Target, the ribosomal silencing factor RsfS from the Terrabacteria group: MTSREKALAIARAAEAKKAADVVILDMEGLTLIADYFVICHGQNPIHVRAIADGVEEDLAEQGQMPSHREGYDAARWVLLDFDDVVLHVFLAAEREYYALERLWGDARRLELESLPGS

Starting minibinder, 72 residues: SEEERREREEKRREVEALIRQILEALKHFDPNSSIYQFAMRIVSRGEFDDTMLHQLKWLLRKLRRVIAILAR

Backbone model:
Amino acid sequence: MTSREKALAIARAAEAKKAADVVILDMEGLTLIADYFVICHGQNPIHVRAIADGVEEDLAEQGQMPSHREGYDAARWVLLDFDDVVLHVFLAAEREYYALERLWGDARRLELESLPGS
Amino acid sequence: SEEERREREEKRREVEALIRQILEALKHFDPNSSIYQFAMRIVSRGEFDDTMLHQLKWLLRKLRRVIAILAR
Repeated sequence: MTSREKALAIARAAEAKKAADVVILDMEGLTLIADYFVICHGQNPIHVRAIADGVEEDLAEQGQMPSHREGYDAARWVLLDFDDVVLHVFLAAEREYYALERLWGDARRLELESLPGS
Repeated sequence: SEEERREREEKRREVEALIRQILEALKHFDPNSSIYQFAMRIVSRGEFDDTMLHQLKWLLRKLRRVIAILAR
């Protein structure tokens, strides 16, 4: 599975759990911390955890496990580190504070148009 | 309880130590770089938050990994 394919799979799994405003940032050439960031938010801590759980379960069925999971219990900012792709699941207020999309506003955004049904 | 208070104080000290280590690691990065600005956004929140402990650990690990890659 390529980094691009992994980022798309993570984003699809987040959308399946009704994550809000799923964005995929292509980080290649901009930083060495990851190839892609996938960013979304949930409506409340229960929803944030459900998104994280759904992504982790779906990727595990594809043989992909995160090396690290951070912030799950508080569910204000849950981070799933899949090495070359990092998923960020925020509460809306935390997403606005960290403003990762603005920080990397020059990053190309990967589209989900390749999903089944479109 | 006294045990709960000691645990909270220990976590606060751990957060402070991680922030110091992150700031030290950031000396290896261009202050105008996106990774530097990202790190500073996280450490500059200004509120104690036990949930930040895990994000700080992740951040420090990533910064050290990048430093190791660049140090060859």

The target's site combines nonpolar side chains, including Ile33, Trp77, Leu79, Leu103 and Trp104, with acidic ones such as Glu70, Asp81 and Glu94. The binder meets it with helices 2 and 3. All structures and outcomes here are computational estimates, and none has been measured.

Each candidate edits the template, meaning the best design so far. Edited residues belong to the binder, and the partners they touch belong to the target.

Could I42L/R45A/W58F weaken the interaction? In helix 2, Ile42 touches Trp77 and Tyr98 while Arg45 salt-bridges Glu94. In helix 3, Trp58 hydrogen-bonds to Asp81.

Prediction: Yes, it likely weakens it greatly. Leu42 keeps both partners, but Ala45 makes no steady contact and Phe58 lacks the ring NH that bonded to Asp81. Either loss could matter.

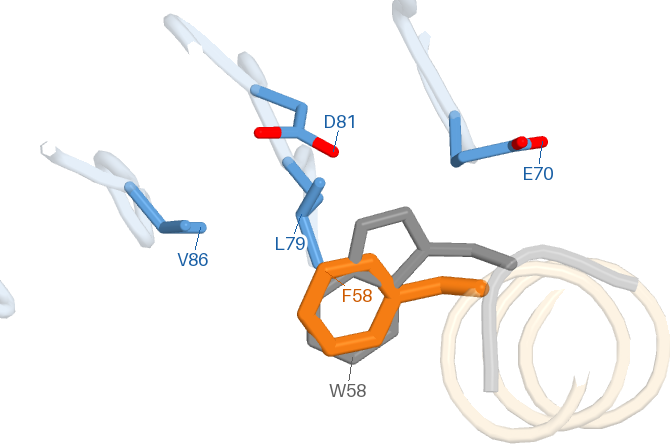
W58F near target Leu79, Asp81 and Val86, with the old side chain gray, the new one orange and target residues blue. These views use one predicted model apiece and draw its polar contacts as dashes; some don't hold up in repeat predictions, and the text doesn't count them.

Is binding better after R45I/R61K/K62G, or not? Arg45 pairs with Glu94, while on helix 3 Arg61 hydrogen-bonds to His68 and Lys62 pairs with Asp81.

Prediction: Not better, and much worse. The binder cannot be placed reliably, perhaps because three polar links go at once.

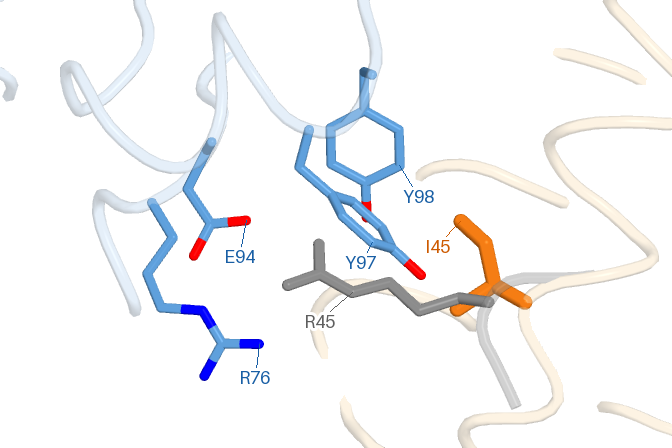
R45I beside target Glu94, Tyr97 and Tyr98.

Imagine the template with only R41H/R45A/W58Y changed. Arg41 bonds to Tyr97's backbone, Arg45 to Glu94 and Trp58 to Asp81. How would affinity compare?

Prediction: Far lower. His41 bonds to Tyr98's backbone, Ala45 gives up the salt bridge, and Tyr58 keeps the Asp81 bond but leaves Val86. The smaller side chains may fit less well.

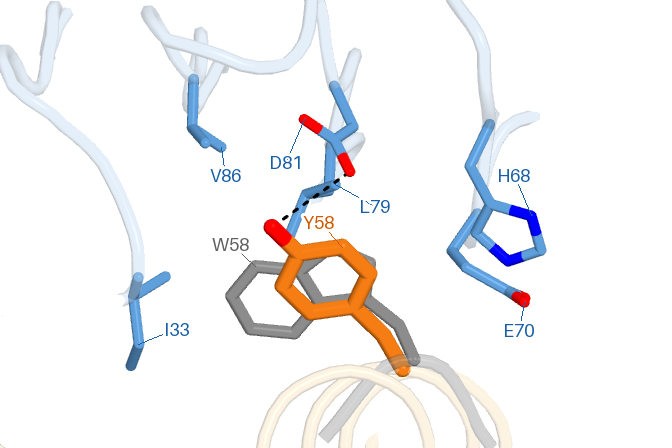
W58Y among target His68, Glu70, Leu79 and Asp81.

Is binding increased, decreased or unchanged by E14Q/I35E/Q37R? Glu14 in helix 1 has no steady partner. In helix 2, Ile35 rests on Ile33 and Gln37 on Leu103.

Prediction: Increased, and this becomes the template. Glu35 still touches Ile33 and adds a hydrogen bond to Thr31, a plausible but unisolated source of the gain. Arg37 only grazes Leu103, and Gln14 remains unengaged.

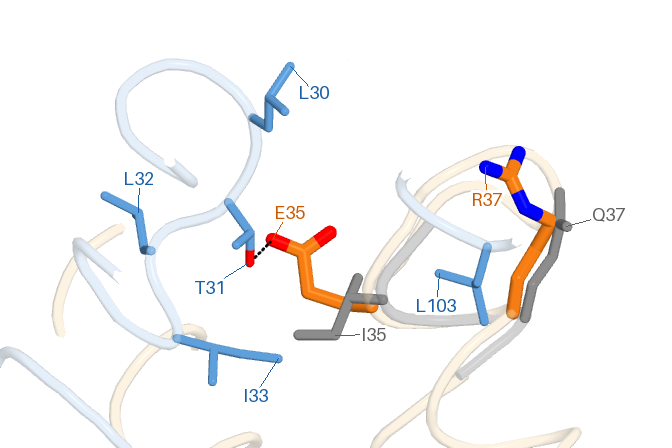
I35E/Q37R with target Thr31, Ile33 and Leu103.

If we make R45G/M52F, do we lose affinity? Arg45 contacts Glu94 and Tyr97, and Met52 in helix 3 brushes Tyr98.

Prediction: Yes, affinity falls sharply. Gly45 offers only a backbone bond to Tyr97, Phe52 finds no steady partner, and binder Arg41 and Ile42 slip off Tyr98. Glycine may also loosen the helix.

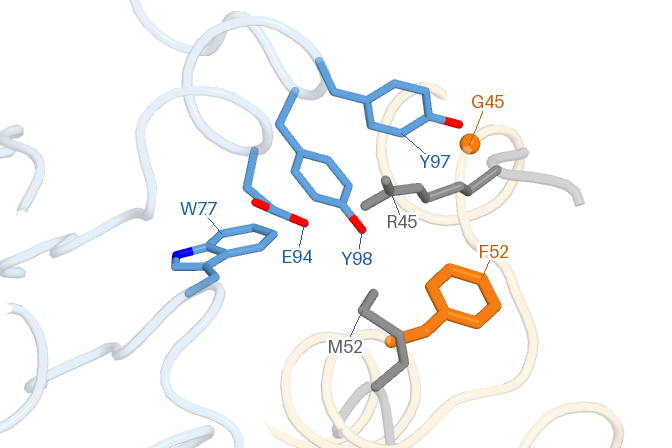
R45G/M52F near target Trp77, Glu94, Tyr97 and Tyr98.

Does R37W/D49L give better affinity than the template has? Arg37 skims Leu103, and loop residue Asp49 salt-bridges Arg76.

Prediction: No, much poorer affinity. Trp37 gains no real packing, Leu49 cannot pair with Arg76, and binder Arg45 loses Glu94. The missing charge pairs may explain the drop.

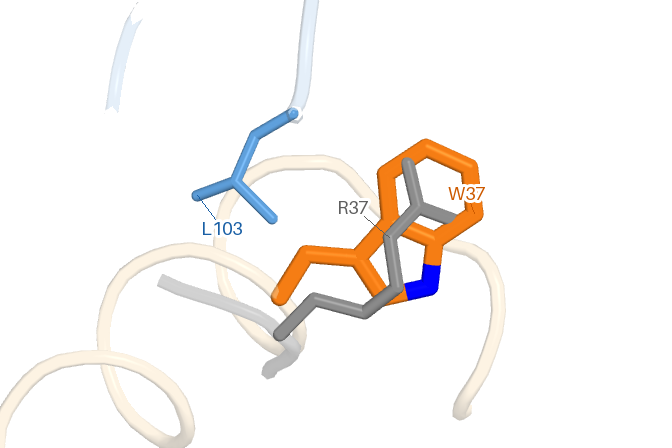
R37W beside target Leu103.

Could R45V/I69D weaken the interaction? Arg45 engages Glu94 and Tyr97, while Ile69 in helix 3 lightly touches Leu32.

Prediction: Yes, probably by a lot. Val45 lies against Tyr97 and Tyr98 without the salt bridge, and Asp69 has no steady contact. An acid may be a poor neighbor for the target's nonpolar Leu32.

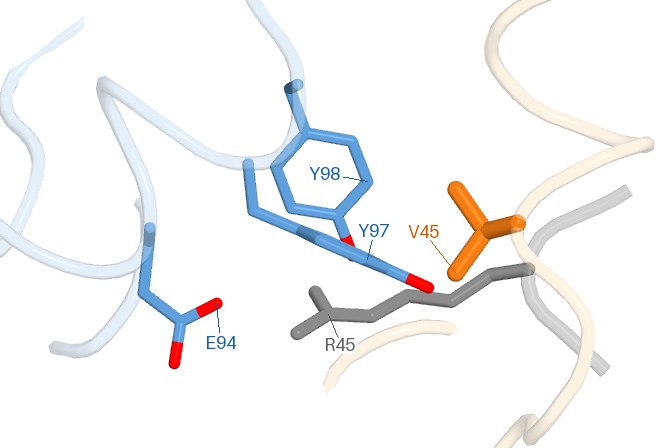
R45V with target Glu94, Tyr97 and Tyr98.

Is binding better after F38Y/M52W/V66W, or not? Phe38 in helix 2 nestles among Ile33, Leu100, Leu103 and Trp104. In helix 3, Met52 grazes Tyr98 and Val66 touches Leu32 and Ile33.

Prediction: No, it is far worse. Both tryptophans make contacts, but Tyr38 loses Leu100 and Leu103, and binder Arg45 loses Glu94. The hydroxyl may suit this oily patch poorly, or the added bulk may shift the binder.

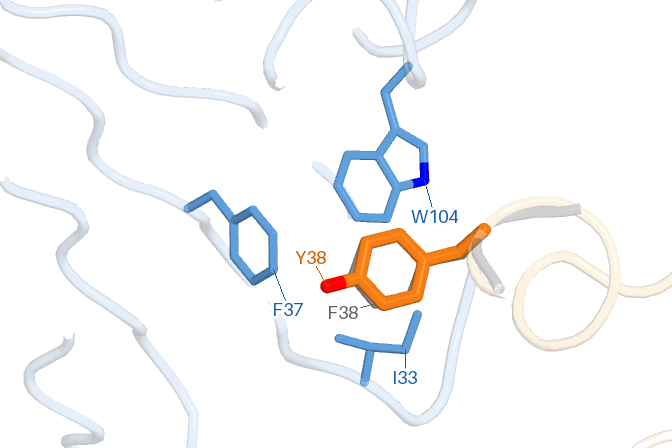
F38Y near target Ile33, Phe37 and Trp104, with the old binder laid onto the new pose.

Imagine a candidate differing only by N32G/R45A/H54R. Loop residue Asn32 has no steady partner, Arg45 pairs with Glu94, and His54 in helix 3 touches Glu70. How would its affinity compare?

Prediction: Much lower than the template's. Gly32 stays unengaged and Arg54 still touches Glu70, while Ala45 holds Tyr97 but loses Glu94. Suspicion falls on position 45, though it has not changed alone.

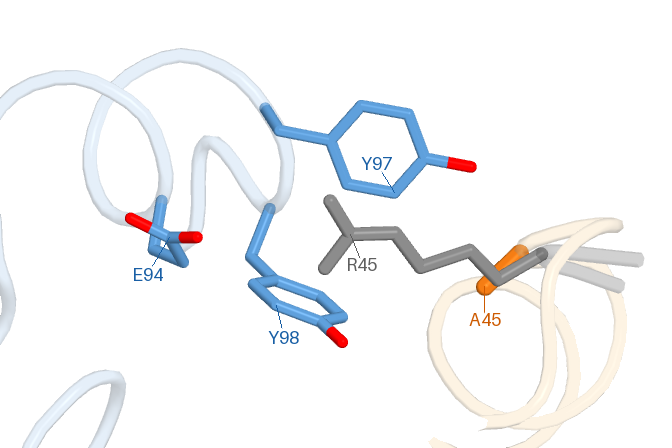
R45A beside target Glu94, Tyr97 and Tyr98.

Should binding after D49E/V66M be classed as increased, decreased or unchanged? Asp49 pairs with Arg76, and Val66 sits against Leu32 and Ile33.

Prediction: Decreased. Met66 keeps both partners, but Glu49 loses the salt bridge despite having the same charge. As leucine also loses it, both length and charge may matter here.

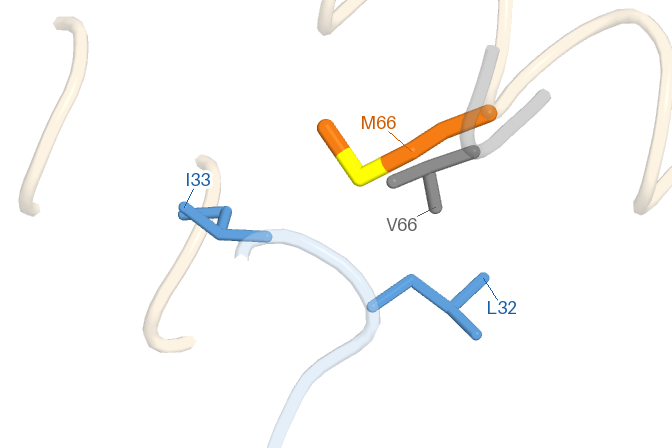
V66M against target Leu32 and Ile33.

If we make I42E/R45K/R61E, do we lose affinity? Ile42 touches Trp77 and Tyr98, Arg45 pairs with Glu94, and Arg61 engages His68 and Glu70.

Prediction: Yes, a great deal. Glu42 hardly reaches the aromatic rings, Lys45 misses Glu94, and Glu61 keeps a bond to His68 but loses Glu70. Acids probably suit neither the aromatic patch nor the acidic one.

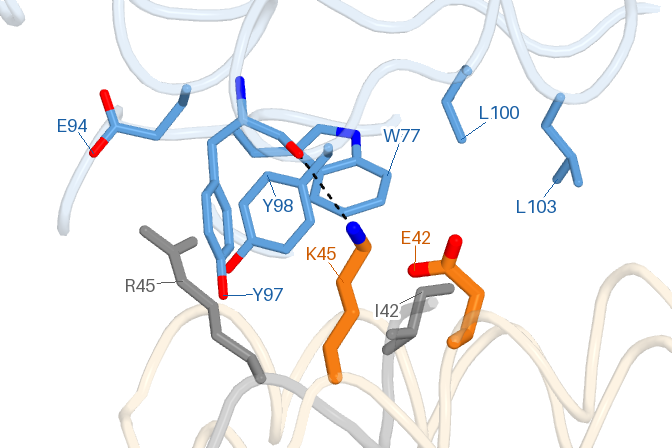
R45K/I42E near target Trp77, Glu94, Tyr97 and Tyr98.

Does E35N/Q55Y/K62F improve on the template's affinity? Glu35 bonds to Thr31, Gln55 in helix 3 bonds to Trp77's backbone, and Lys62 salt-bridges Asp81.

Prediction: No, affinity is far poorer. The modelled placement is too uncertain to read contacts from. Phenylalanine cannot replace the charge pair, and two new rings may crowd the interface.

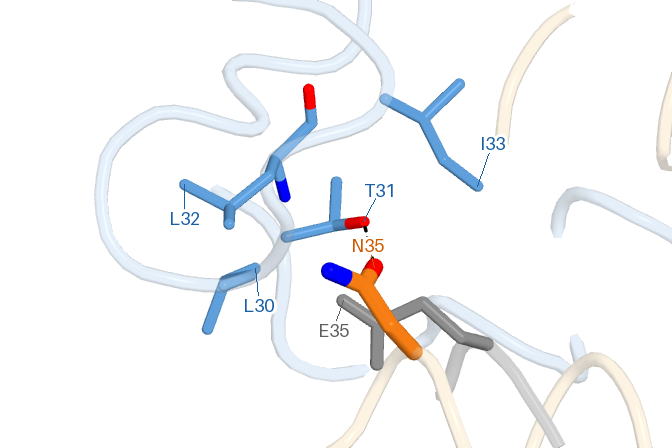
E35N with target Thr31, Leu32 and Ile33.

Could H28Q/H54R weaken the interaction? His28 in helix 1 has no steady target contact, and His54 leans on Glu70.

Prediction: Unlikely; it should strengthen it, and both edits carry forward. Arg54 adds a salt bridge to Glu70, the likeliest cause since Gln28 stays unengaged. That bridge is absent in the weaker N32G/R45A/H54R candidate, so the benefit seems to depend on context.

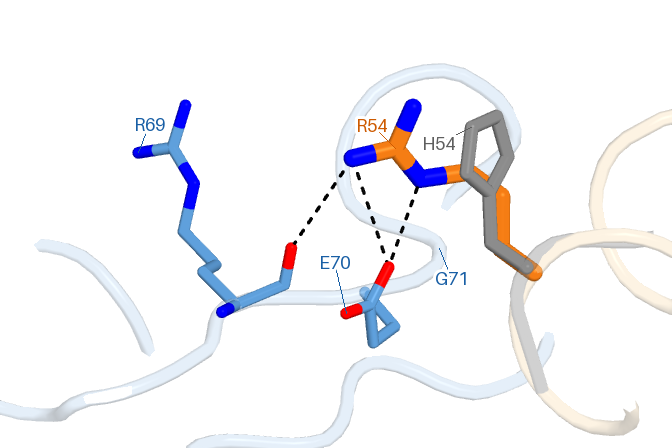
H54R beside target Arg69, Glu70 and Gly71.

Is binding better after I42L/E47K/Q55A, or not? Ile42 touches Trp77 and Tyr98, loop residue Glu47 pairs with Arg76, and Gln55 bonds to Trp77's backbone.

Prediction: Better, yes, and this becomes the template. Leu42 keeps both partners, Lys47 lies against Tyr97, and Ala55 still touches Trp77. Polar links are both lost and gained, so the contacts do not clearly explain the improvement.

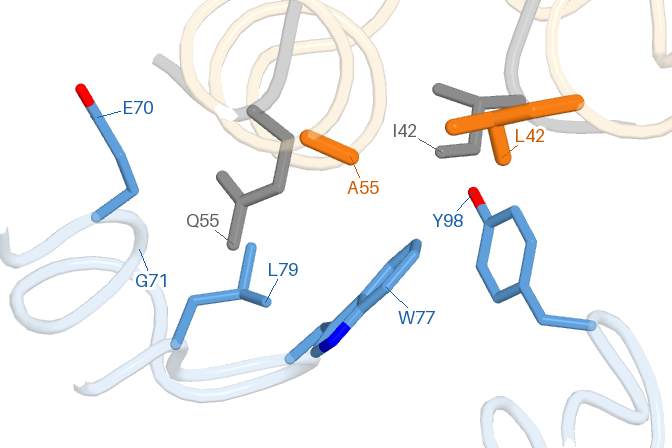
Q55A/I42L near target Trp77, Leu79 and Tyr98.

Imagine the template altered only by R37K/R65H. Arg37 now has no steady partner, and Arg65 in helix 3 salt-bridges Asp83. How would affinity compare?

Prediction: Comparable, so the template stays. Neither new residue makes steady contact, which suggests that the Asp83 bridge is dispensable.

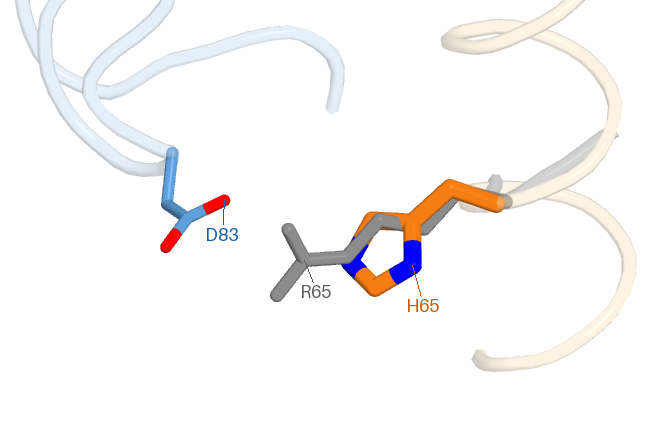
R65H beside target Asp83.

Does R45D/D50E/R54V leave binding increased, decreased or unchanged? Arg45 now bonds to the backbones of Tyr97 and Tyr98, Asp50 in helix 3 grazes Ala74, and Arg54 pairs with Glu70.

Prediction: Roughly unchanged, and the edits are not kept. Asp45 hydrogen-bonds to Tyr97, Glu50 still grazes Ala74, and Val54 touches Glu70 and Gly71. New bonds from binder Arg37 and Arg41 to the target's backbone may offset the losses. In this template, Arg45 has no Glu94 bridge to lose.

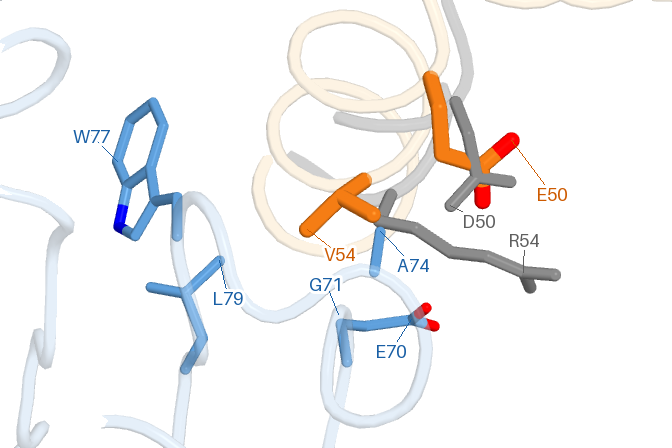
R54V/D50E with target Glu70, Gly71 and Ala74.

If we make S34F/K47Y/R65K, do we lose affinity? Ser34 in helix 2 bonds to Leu30's backbone and touches Trp104, Lys47 touches Tyr97, and Arg65 pairs with Asp83.

Prediction: Yes, it falls steeply. Tyr47 and Lys65 keep those partners. Phe34 touches more of the target but loses the hydrogen bond, while binder Phe38 and Trp58 shed contacts. Its bulk may unseat these central residues.

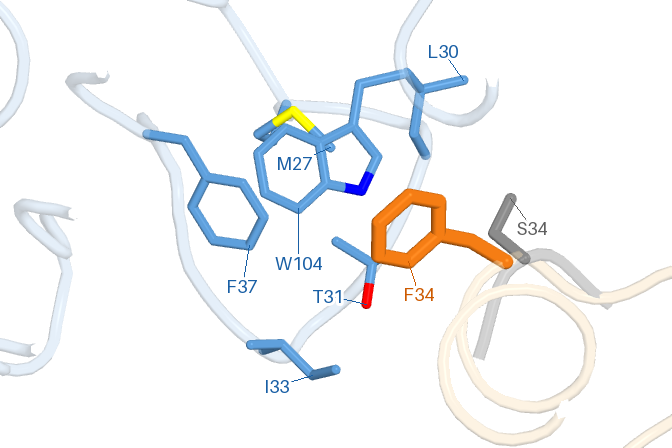
S34F among target Met27, Thr31, Ile33, Phe37 and Trp104.

The best design carries E14Q/H28Q/I35E/Q37R/I42L/E47K/H54R/Q55A. Its interface is modelled with confidence, and it is predicted to bind far better than the start.

Final sequence: SEEERREREEKRRQVEALIRQILEALKQFDPNSSEYRFAMRLVSRGKFDDTMLRALKWLLRKLRRVIAILAR

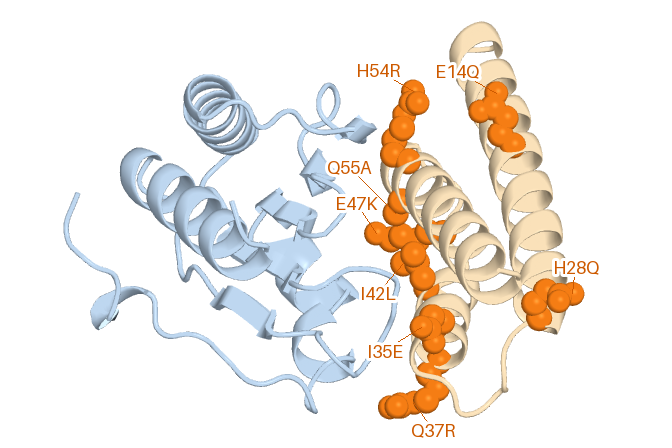
The whole final complex, with the target pale blue, the binder pale orange and side chains that differ from the start as orange spheres.

The predictions favor two aromatic anchors on the binder: Phe38 against target Ile33, Leu100, Leu103 and Trp104, and Trp58 against target Leu79 and Val86, with a hydrogen bond to Asp81. They also favor leucine or isoleucine at binder position 42, facing target Trp77 and Tyr98, and a small polar residue at 34. Alanine suffices at 55.

Around this core, the favored binder has Glu35 bonding to Thr31, and Arg54, Arg61 and Lys62 facing the target's acidic Glu70 and Asp81. Aspartate is the safer choice at 49 and arginine at 45, although one candidate tolerates Asp45 together with Val54. Binder positions 37 and 65 accept modest changes.

Predicted binding suffers in candidates with bulk at 34 or 66, aromatic rings at 52, tyrosine at 38, smaller rings at 58, acids at 42 and 61, or no positive charge at 62. Because every candidate combines edits, each of these preferences remains an inference.